Redesigning an antibody Fv against a PqqD family protein

A phenylalanine sits in a strand of the target, with glutamates nearby and a greasy helix within reach of the same binder. The target is a PqqD family protein from Erythrobacteraceae, and the binder is an antibody Fv with a heavy chain (HC) and a light chain (LC). Structures and outcomes here are all computed, not measured, so real binding may behave differently.

Target sequence: MAMIRKAASDIIETDVDDETIIVSLESGEMFSLSGTARAIWEKLEAGMDESDLVDALTDEFEVEEEVLRADLAKFLADSREAGLIES
Starting binder, HC and LC: VH: QVQLVQSGAEVKKPGSSVKVSCKASGGTSRKTATSWVRQAPGQGLEWMGWIISVFDMTNYAQKFQGRVIITADESSNTAYMELNSLKSEDTAVYYCAKRRKKKLDFGGDYSGFFNEIWGQGTMVTVSS VL: DIVLTQTPLSLPVSLGDQASISCRSSQSLLDDKAIRRRHWYLQKPGQSPKLLIYKLSNRASGVPDRFSGSGSGTDFTLKISRVEAEDLGVYFCSQRLKYGAYTFGAGTKLELK

Predicted starting complex, target first:
């Protein structure tokens, strides 16, 4: 369906230890991402549709596809609400 | 729960400087913003600035630009606010504040810039 | 520069009354992201301020449901459906500007008649 990508402006990010720290300066929301959430975020660097994202993540992690889709849907919903991604 | 404990009250002469500390317990300061707000006696709240130490970023209110320096020490989980060239109108209670971190179900946590957790306040009195 | 004007500055009530406190921004905030920047604080005598309502209408942890926030355009409002003794104190509205700066209202003292 629609391409999912990181917001075009007003976000900043850095890696610290095993986490990625993200700030949206416009919304004032901050995230510290680890584990699956961090992996999802990294794969959005070039933009990706949700189906391709599921495929890439199931190639990387030993997890049931249905569980992954639920986790991904929640991550995407939260990230859109916080202004971190566009779709 | 994160608690913010500030340094004790200070009495200063005009023209001097003060440095107030704010130690966060129960969490790390480097991955969240810390704000400084002051309140003159009988007056309202006045925002001074914030720091996000993991990005080496600070932002100061225009009124304090050039006089305020906000820093953080990640190893001690402590933020500092230094106010220079003190005047009698700088007499106030100085507060630090942060937002609580909330867990994400799929890895990590979430916070922001609004002032949810406040320190106990530090009274700074500037008198000749 | 955004100025927040609170009204009233003093609000005498009896316990059990409904109370309403208004905050007006000198600049219209019409986009949906602007509502995320509006908050309310309560400062009880001798205490630090406490967050009451964040992002216009969300109650902070431990805040009873008798508190509600709303607003549109330049105006946002805090309502208390039934004032209790623990609600007395000074209420501050606040607004974060885009890119981090804050402004506070002058405060509204909620006090017994």
């Amino acid at each position: 369906m629609a391409m999912i990508r990181k917001a075009a402006s007003d976000i900043i990010e850095t890696d610290v230890d095993d986490e990625t720290i993200i700030v949206s300066l416009e919304s004032g929301e901050m995230f510290s991402l680890s584990g699956t959430a961090r992996a999802i975020w990294e794969k959005l660097e070039a933009g990706m549709d949700e189906s391709d994202l599921v495929d890439a993540l199931t190639d990387e992690f030993e997890v049931e596809e249905e569980v992954l889709r639920a986790d991904l849907a929640k991550f995407l919903a939260d990230s859109r609400e916080a202004g971190l991604i566009e779709s | 729960q994160v608690q913010l404990v500030q340094s004790g009250a200070e009495v200063k002469k005009p023209g001097s400087s003060v440095k107030v500390s704010c130690k966060a317990s129960g969490g790390t300061s480097r991955k969240t913003a810390t704000s400084w707000v002051r309140q003159a006696p009988g007056q309202g709240l006045e925002w001074m600035g914030w720091i996000i130490s993991v990005f080496d970023m600070t932002n100061y209110a225009q009124k304090f630009q050039g006089r305020v320096i906000i820093t953080a020490d990640e190893s001690s989980n402590t933020a500092y606010m230094e106010l220079n060239s003190l005047k009698s109108e700088d007499t106030a209670v100085y507060y630090c504040a942060k937002r609580r971190k909330k867990k994400l179900d799929f890895g990590g946590d979430y916070s922001g810039f609004f002032n949810e957790i406040w320190g106990q306040g530090t009274m700074v009195t500037v008198s000749s | 520069d955004i100025v927040l004007t609170q009204t009233p500055l003093s609000l005498p009530v009896s316990l059990g009354d409904q109370a309403s406190i208004s905050c007006r921004s000198s600049q219209s905030l019409l986009d949906d992201k602007a509502i995320r920047r509006r908050h309310w604080y309560l400062q009880k005598p001798g205490q630090s301020p406490k967050l009451l309502i964040y992002k216009l209408s969300n109650r902070a942890s431990g805040v009873p449901d008798r508190f509600s926030g709303s607003g549109s355009g330049t105006d946002f409002t805090l309502k208390i459906s039934r004032v209790e003794a623990e609600d007395l104190g000074v209420y501050f509205c606040s607004q974060r500007l885009k890119y981090g700066a804050y402004t506070f209202g002058a405060g509204t003292k909620l006090e017994l008649k």

Numbering runs sequentially along each chain. The phenylalanine is target Phe31. In the starting model, HC Leu104 and HC Tyr110, both in the third HC loop, pack against it. HC Phe55, in the second HC loop, covers a patch around target Ile12, Ile21 and Val23, while HC Phe106 reaches the helices at Ala37 and Phe75. Basic LC residues face target Glu26, Glu29 and Glu81. Each variant below is compared with the parent sequence, meaning the best design so far.

1. Problem: Do the changes HC F55L and HC F113Q, made together, help or hurt? Solution: They are predicted to hurt, badly, and the parent sequence stays. HC Phe55 packs on target Ile12, Glu13, Thr14, Ile21 and Val23. HC Phe113 packs on Val23, Leu25 and Gly28 and pairs with Gly28 backbone to backbone. The model finds no reliable placement for the variant, so its new contacts cannot be read. Both changes give up an aromatic ring over a largely nonpolar surface, which may be the reason, though the pair is not separated.

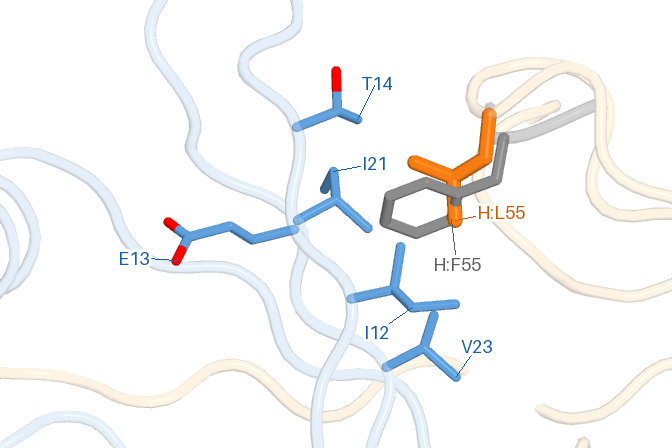
Close-up of HC F55L, with the old side chain gray, the new one orange and target Ile12, Glu13, Thr14, Ile21 and Val23 blue. Here and below, any dashes link polar atoms that lie close in one sampled model; the discussion ignores those that don't recur across predictions.

2. Problem: I wonder if you could help me understand the effect of HC F106I plus HC S111N on how well the binder recognises the target. Solution: Recognition is predicted to suffer greatly, and neither change is kept. HC Phe106 packs on target Ala37 and Phe75 and shares a backbone hydrogen bond with Ala37; HC Ser111 has one with Met30. The variant's pose is too uncertain to show what replaces them. Isoleucine is still nonpolar but smaller than phenylalanine, so lost coverage is one possible cause.

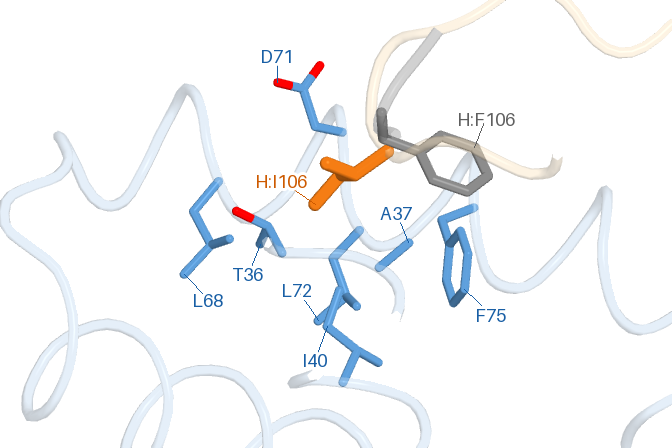
Close-up of HC F106I beside target Thr36, Ala37, Ile40, Leu68, Asp71, Leu72 and Phe75.

3. Problem: I'm deciding whether to order the variant with HC L104F, LC K33R and LC R96I. Does it bind the target better or worse than the parent sequence? Solution: Worse; binding is predicted to drop, so the parent sequence stays. HC Phe104 keeps target Phe31 and adds Leu33 and Asp78. LC residue 33, in the first LC loop, moves from Glu26 to Gly83. LC Arg96, in the third, used its side chain to hydrogen bond to the backbone of Glu26 and Ser27, while Ile96 holds nothing steadily. An isoleucine side chain cannot make such bonds, which probably contributes, but three changes are mixed here.

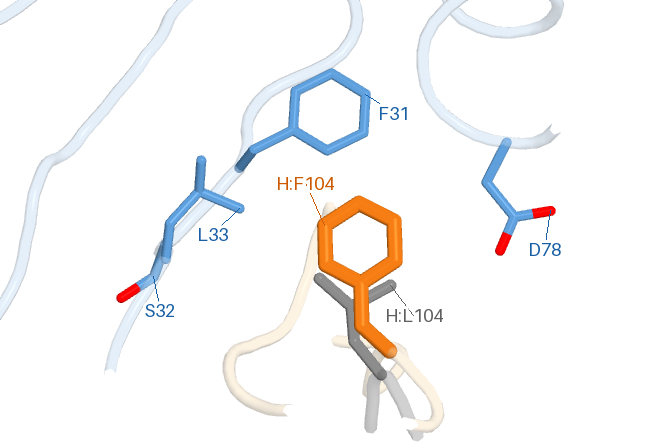
Close-up of HC L104F beside target Phe31, Ser32, Leu33 and Asp78.

4. Problem: Compare the variant carrying HC L104T and HC D109S with the parent sequence: which binds the target more tightly? Solution: The parent sequence does, by a wide margin in the prediction, and it is retained. HC Leu104 packs on target Phe31, and HC Asp109 pairs with Ser32 through backbone atoms. The variant has no trustworthy pose. Threonine is smaller and more polar than leucine, a plausible handicap beside Phe31, but the serine change came along with it.

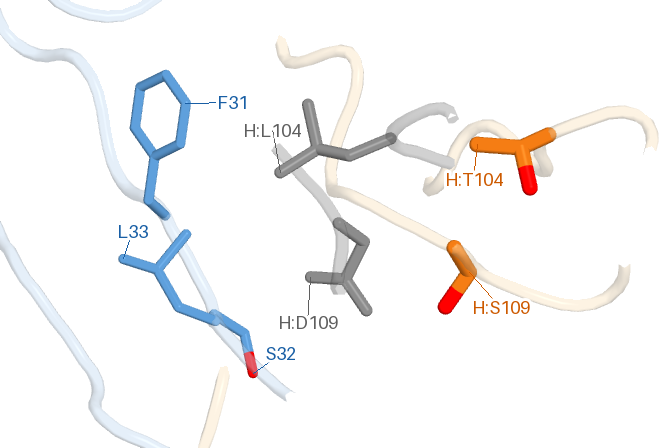
Close-up of HC L104T and HC D109S, with the variant laid onto the earlier design's pose, beside target Phe31, Ser32 and Leu33.

5. Problem: Does combining HC F55L, HC Y110D and HC S111R help or hurt? Solution: It is predicted to hurt severely, and none of the changes is carried forward. HC Phe55 covers its patch from target Ile12 to Val23, HC Tyr110 packs on Phe31, and HC Ser111 pairs with the backbone of Met30. Again the model cannot settle the variant's position. Aspartate brings a negative charge where an aromatic ring met Phe31, which may be unfavorable, but the result belongs to all three changes.

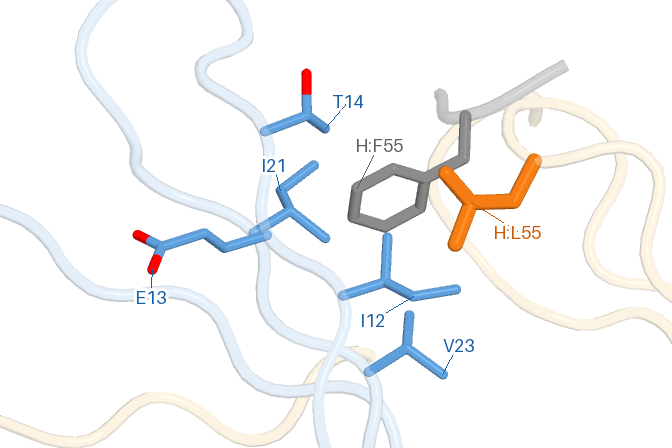
Close-up of HC F55L beside target Ile12, Glu13, Thr14, Ile21 and Val23.

6. Problem: Could you help me see how HC F55Y and HC D109I together affect recognition of the target? Solution: Recognition is predicted to suffer heavily, so the parent sequence stands. Tyrosine keeps the ring at HC position 55 but adds a hydroxyl, in a region where Phe55 meets Ile12, Ile21 and Val23. That added polarity may be unwelcome. At HC position 109, isoleucine replaces an aspartate whose backbone pairs with target Ser32. With no dependable pose, the share of each change remains unknown.

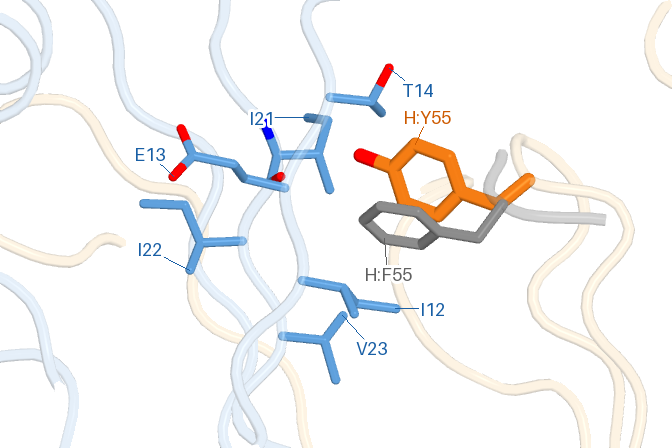
Close-up of HC F55Y, with the variant laid onto the earlier design's pose, beside target Ile12, Glu13, Thr14, Ile21, Ile22 and Val23.

7. Problem: I'm deciding whether to order the variant with HC K101A and HC K102I. Does it bind better or worse than the parent sequence? Solution: Better; binding is predicted to improve by a large step, and both changes join the parent sequence. The two lysines, in the third HC loop, held no steady contact. Now Ala101 packs on target Met30 and Phe31, and Ile102 packs on Phe31 while its backbone pairs with Met30 and Ser32. The pose shifts as well: HC Leu104 gains a backbone bond with Ser32 but leaves Phe31, and HC Arg99 loses its salt bridge with Glu29. Nonpolar side chains probably suit this greasy stretch better than charged lysines, though the pair is not split.

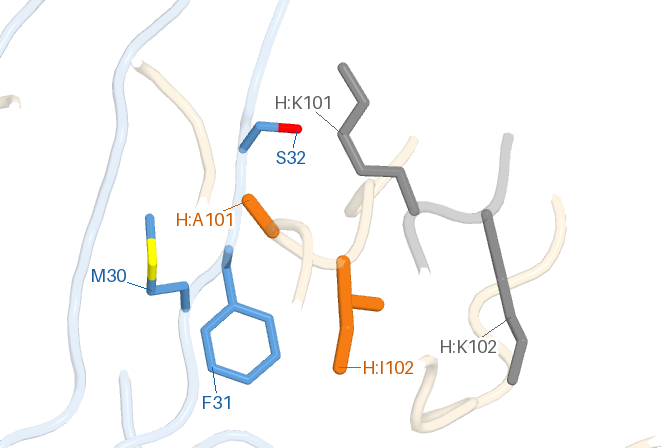
Close-up of HC K101A and HC K102I, with the old binder laid onto the new pose, beside target Met30, Phe31 and Ser32.

8. Problem: Compare the variant carrying HC F106P and LC Y99R with the parent sequence: which binds the target more tightly? Solution: Neither; they are predicted to be about equivalent, and the parent sequence is kept. In the shifted pose, HC Phe106 reaches Thr36, Ala37, Ile40, Leu68, Asp71, Leu72 and Phe75 of the target. Proline keeps Thr36, Ala37, Asp71 and Phe75. LC Tyr99 packs on Leu25 and pairs with its backbone; Arg99 pairs with the backbone of Glu26 instead. HC Leu104 regains Phe31, which may offset some of the lost packing.

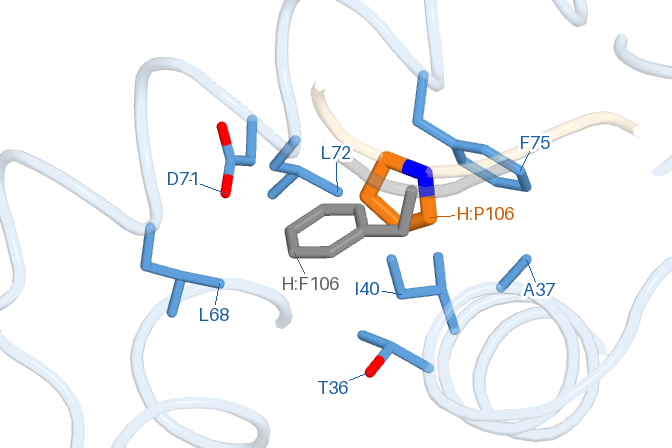
Close-up of HC F106P beside target Thr36, Ala37, Ile40, Leu68, Asp71, Leu72 and Phe75.

9. Problem: Do HC T32P and HC F55L help or hurt as a pair? Solution: They are predicted to hurt, and the parent sequence is unchanged. HC residue 32, in the first HC loop, only grazes target Met30 before and after. Leu55 still packs on Glu13, Thr14 and Val23 but lets go of Ile12 and Ile21. HC Arg30 and Lys31 also lose packing on Val16 and Glu19. The smaller leucine likely covers less of the patch, although the proline could be disturbing its own loop.

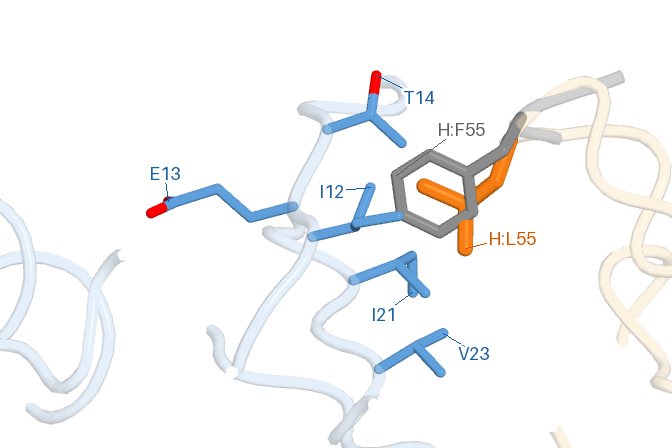
Close-up of HC F55L beside target Ile12, Glu13, Thr14, Ile21 and Val23.

10. Problem: What do HC F106L, HC Y110E and LC K33R together do to the binder's recognition of the target? Solution: Recognition is predicted to improve, and all three changes enter the parent sequence. HC Leu106 keeps Thr36, Ala37, Ile40, Asp71 and Phe75 but gives up Leu68 and Leu72. HC Glu110 has no steady contact, where Tyr110 packed on Phe31 and Asp78. LC Arg33 now packs on target Glu81, and its side chain hydrogen bonds to the backbone of Arg80 and Glu81. A positive charge near Glu81 is a reasonable contributor. Yet K33R also appeared in a losing variant with other companions, so no single change earns the credit.

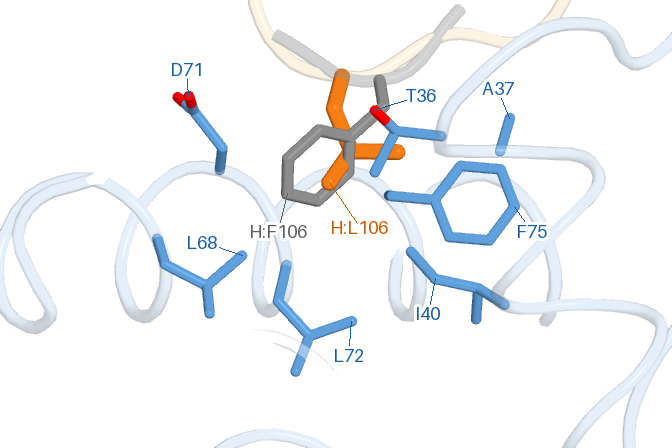
Close-up of HC F106L beside target Thr36, Ala37, Ile40, Leu68, Asp71, Leu72 and Phe75.

11. Problem: I'm thinking of ordering the variant with HC M57L and HC S111Y. Is it a better or worse binder than the parent sequence? Solution: Neither; it is predicted to be about the same, so the parent sequence stays. HC Leu57, in the second HC loop, keeps only a light touch on target Ile12, where Met57 packed. HC Tyr111 packs on Asp78 and Glu81, which Ser111 hardly reached. LC Arg96 loses its hydrogen bond to the backbone of Gly28. Gains and losses may roughly cancel.

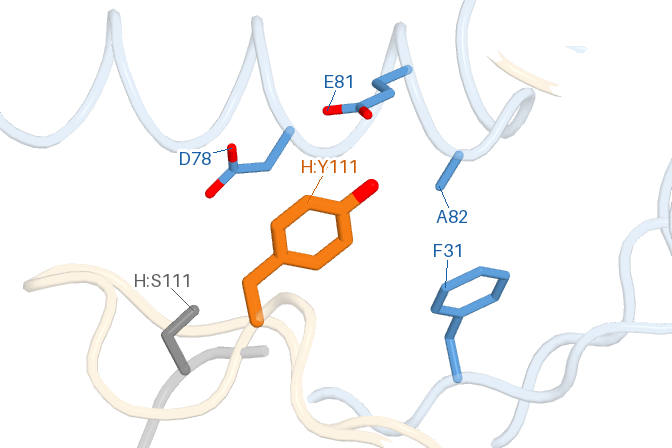
Close-up of HC S111Y beside target Phe31, Asp78, Glu81 and Ala82.

12. Problem: Set the variant with HC S111Y and LC D32S against the parent sequence: which is the tighter binder? Solution: Neither; the prediction puts them level, and nothing is carried forward. HC Tyr111 again packs on target Asp78. LC residue 32, in the first LC loop, goes from no steady contact to a faint one with Glu81, while HC Leu104 loses Phe75. Removing a negative charge near Glu81 might have been expected to help, but no such benefit shows.

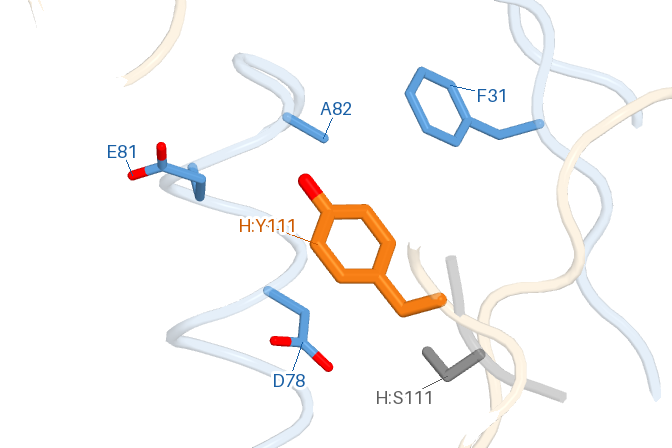
Close-up of HC S111Y, with the old binder laid onto the new pose, beside target Phe31, Asp78, Glu81 and Ala82.

13. Problem: Does pairing HC L104F with HC S111Y help or hurt? Solution: It is predicted to hurt, and the parent sequence is retained. HC Phe104 keeps everything Leu104 had, namely Phe31, Leu33, Phe75 and the backbone bond with Ser32, and adds Asp78, Ser79 and Leu84. HC Tyr111 gains Phe31, Asp78, Glu81 and Ala82. On the LC side, Arg96 loses Gly28 and Tyr99 loses its backbone bond with Glu26. More contact is not rewarded here. As S111Y looked neutral in two other pairings, the larger ring at 104 is the likelier burden.

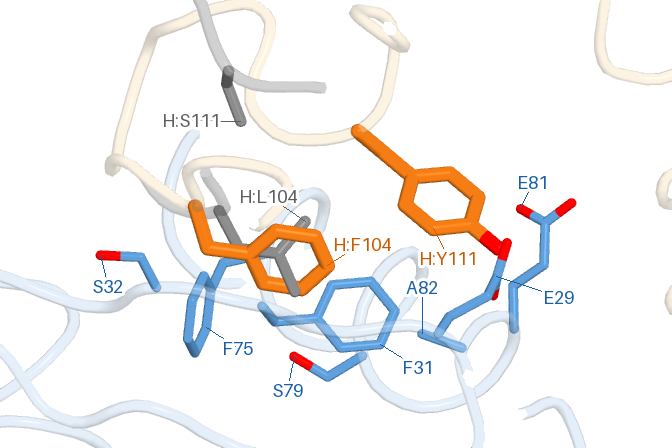
Close-up of HC L104F and HC S111Y beside target Glu29, Phe31, Ser32, Phe75, Ser79, Glu81 and Ala82.

14. Problem: Help me understand how HC L104W with LC R36G alters recognition of the target. Solution: Recognition is predicted to suffer greatly, and both changes are dropped. HC Trp104 holds all of Leu104's contacts and adds target Asp78, Ser79, Ala82 and Leu84. LC Arg36, in the first LC loop, only brushed Glu81, and Gly36 does not reach the target steadily. The contacts do not explain so large a fall; the bulk of tryptophan is a possible cause, not a proven one.

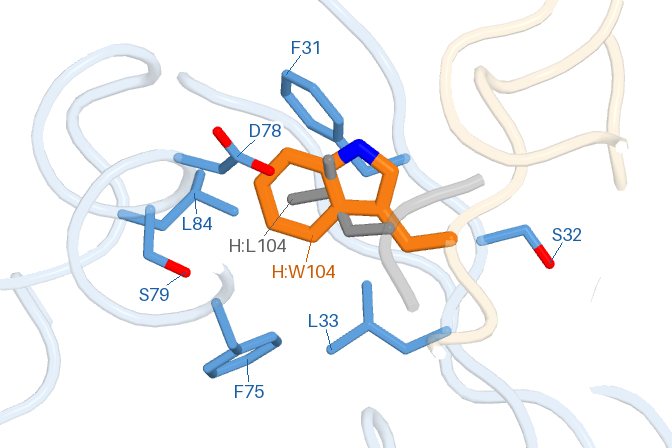
Close-up of HC L104W beside target Phe31, Ser32, Leu33, Phe75, Asp78, Ser79 and Leu84.

15. Problem: Should I expect the variant with LC Y99M and LC G100L to bind better or worse than the parent sequence? Solution: Worse; binding is predicted to drop, and the parent sequence remains. Both residues lie in the third LC loop. Met99 still packs on target Leu25 but loses the backbone bond with Glu26. Leu100 packs on Gly28 and loses Gly100's backbone bond with Ser27. LC Arg33 also stops packing on Glu81. Replacing glycine with a bulkier residue may have displaced the loop, but the two changes are not separated.

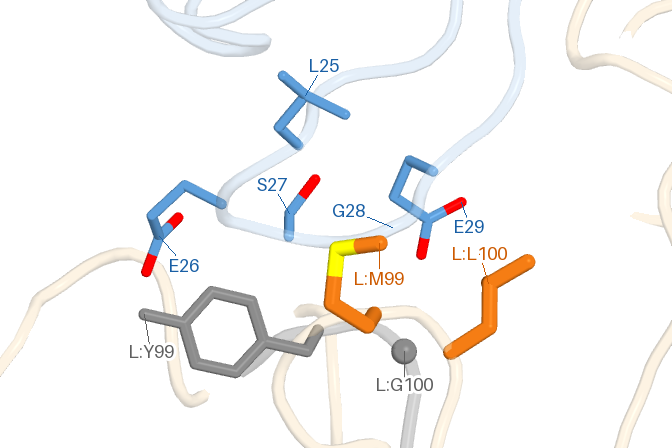
Close-up of LC Y99M and LC G100L beside target Leu25, Glu26, Ser27, Gly28 and Glu29.

16. Problem: Which is predicted to hold the target more tightly, the parent sequence or the variant with HC L104F, HC S111Y and LC D32S? Solution: The parent sequence does, and it is kept. HC Phe104 again adds Asp78, Ser79 and Leu84. HC Tyr111 packs on Phe31 and Ala82, and its side chain hydrogen bonds to the backbone of Asp78 and Ala82. LC Ser32 makes no steady contact. HC Phe55 loses Ile21, and LC Arg96 loses Gly28. S111Y with D32S looked neutral without L104F, so the phenylalanine is again the likelier cause.

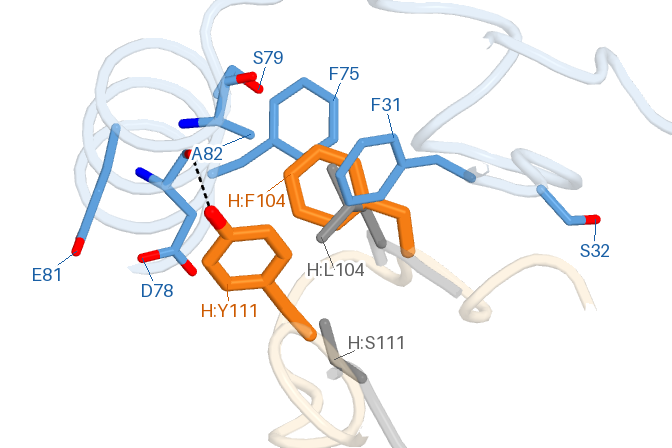
Close-up of HC L104F and HC S111Y beside target Phe31, Ser32, Phe75, Asp78, Ser79, Glu81 and Ala82.

17. Problem: Do HC I102R and HC K103H, side by side in the third HC loop, help or hurt? Solution: They are predicted to hurt, so the parent sequence stays. HC Arg102 keeps the backbone bonds with target Met30 and Ser32 and the packing on Phe31, and adds a salt bridge with Glu81. HC His103 hydrogen bonds to Ser32 and Ser34 and packs on Leu33. LC Arg96 loses Gly28, but that also happens in a neutral variant. The listed contacts therefore leave the decline unexplained.

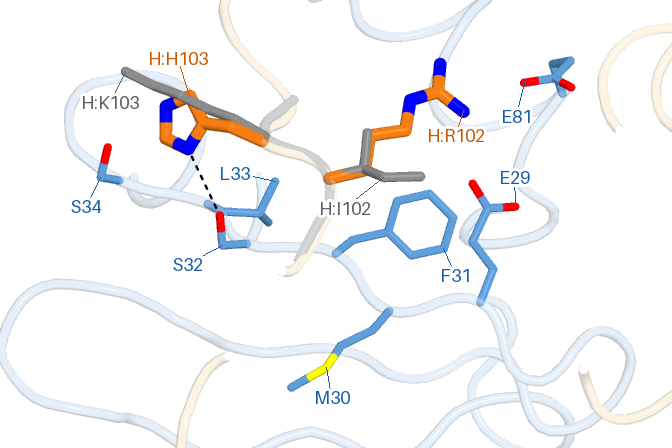
Close-up of HC I102R and HC K103H beside target Glu29, Met30, Phe31, Ser32, Leu33, Ser34 and Glu81.

18. Problem: How does the combination of HC L104F, LC L97G and LC K98Y affect the way the binder recognises the target? Solution: Recognition is predicted to suffer greatly, and the parent sequence is unchanged. HC Phe104 makes the same added contacts as before. LC residue 97, in the third LC loop, stays marginal, while Tyr98 packs on target Glu26, which Lys98 only skimmed. LC Arg96 loses both Gly28 and its packing on Glu29. Swapping lysine for tyrosine removes a positive charge near Glu26, a possible cost, but the three changes cannot be told apart.

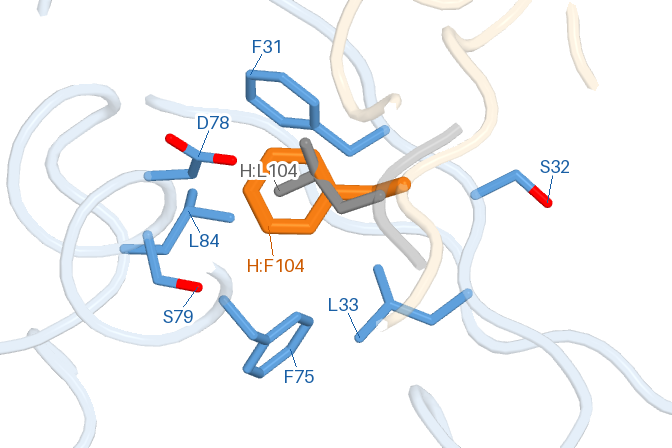
Close-up of HC L104F beside target Phe31, Ser32, Leu33, Phe75, Asp78, Ser79 and Leu84.

The overall best is the parent sequence left after these comparisons. It carries HC K101A, K102I, F106L and Y110E with LC K33R, and it is predicted to bind far better than the starting binder.

Final binder, HC and LC: VH: QVQLVQSGAEVKKPGSSVKVSCKASGGTSRKTATSWVRQAPGQGLEWMGWIISVFDMTNYAQKFQGRVIITADESSNTAYMELNSLKSEDTAVYYCAKRRAIKLDLGGDESGFFNEIWGQGTMVTVSS VL: DIVLTQTPLSLPVSLGDQASISCRSSQSLLDDRAIRRRHWYLQKPGQSPKLLIYKLSNRASGVPDRFSGSGSGTDFTLKISRVEAEDLGVYFCSQRLKYGAYTFGAGTKLELK

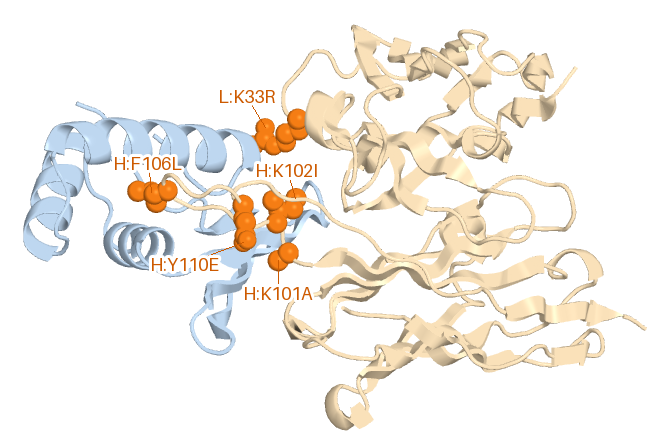
The whole final complex, with the target pale blue, the binder pale orange and the side chains that differ from the start shown as orange spheres.

What this target wants from a binder

The predictions favor a nonpolar HC surface over target Met30, Phe31 and Leu33. Alanine at HC 101 and isoleucine at HC 102 arrive with the largest gain, and arginine at 102, tested alongside a histidine at 103, loses ground. At HC 104, leucine is the side chain to keep. Threonine, phenylalanine and tryptophan all sit in losing variants, and the larger rings lose despite touching more of the target. Every one of those variants had companions, but the pattern repeats.

HC 55 favors phenylalanine over the patch formed by target Ile12, Ile21 and Val23. Leucine and tyrosine appear only in losing variants, again never alone. HC 106 faces target Ala37, Ile40 and Phe75 and is more forgiving: leucine belongs to the best design and proline looks neutral, while isoleucine failed in the original pose beside another change.

Around the acidic residues, the predictions favor basic LC side chains. Arginine at LC 33 reaches Glu81, and LC Arg96 lies against Glu29. In the third LC loop, Tyr99 and Gly100 pair with the target through their backbones, so changing both at once is best avoided. HC 111 tolerates tyrosine without clear benefit.

The broader lesson is to match side chains to the surface they meet and not to chase contact for its own sake. Where changes were only tried together, testing them singly would show which ones matter.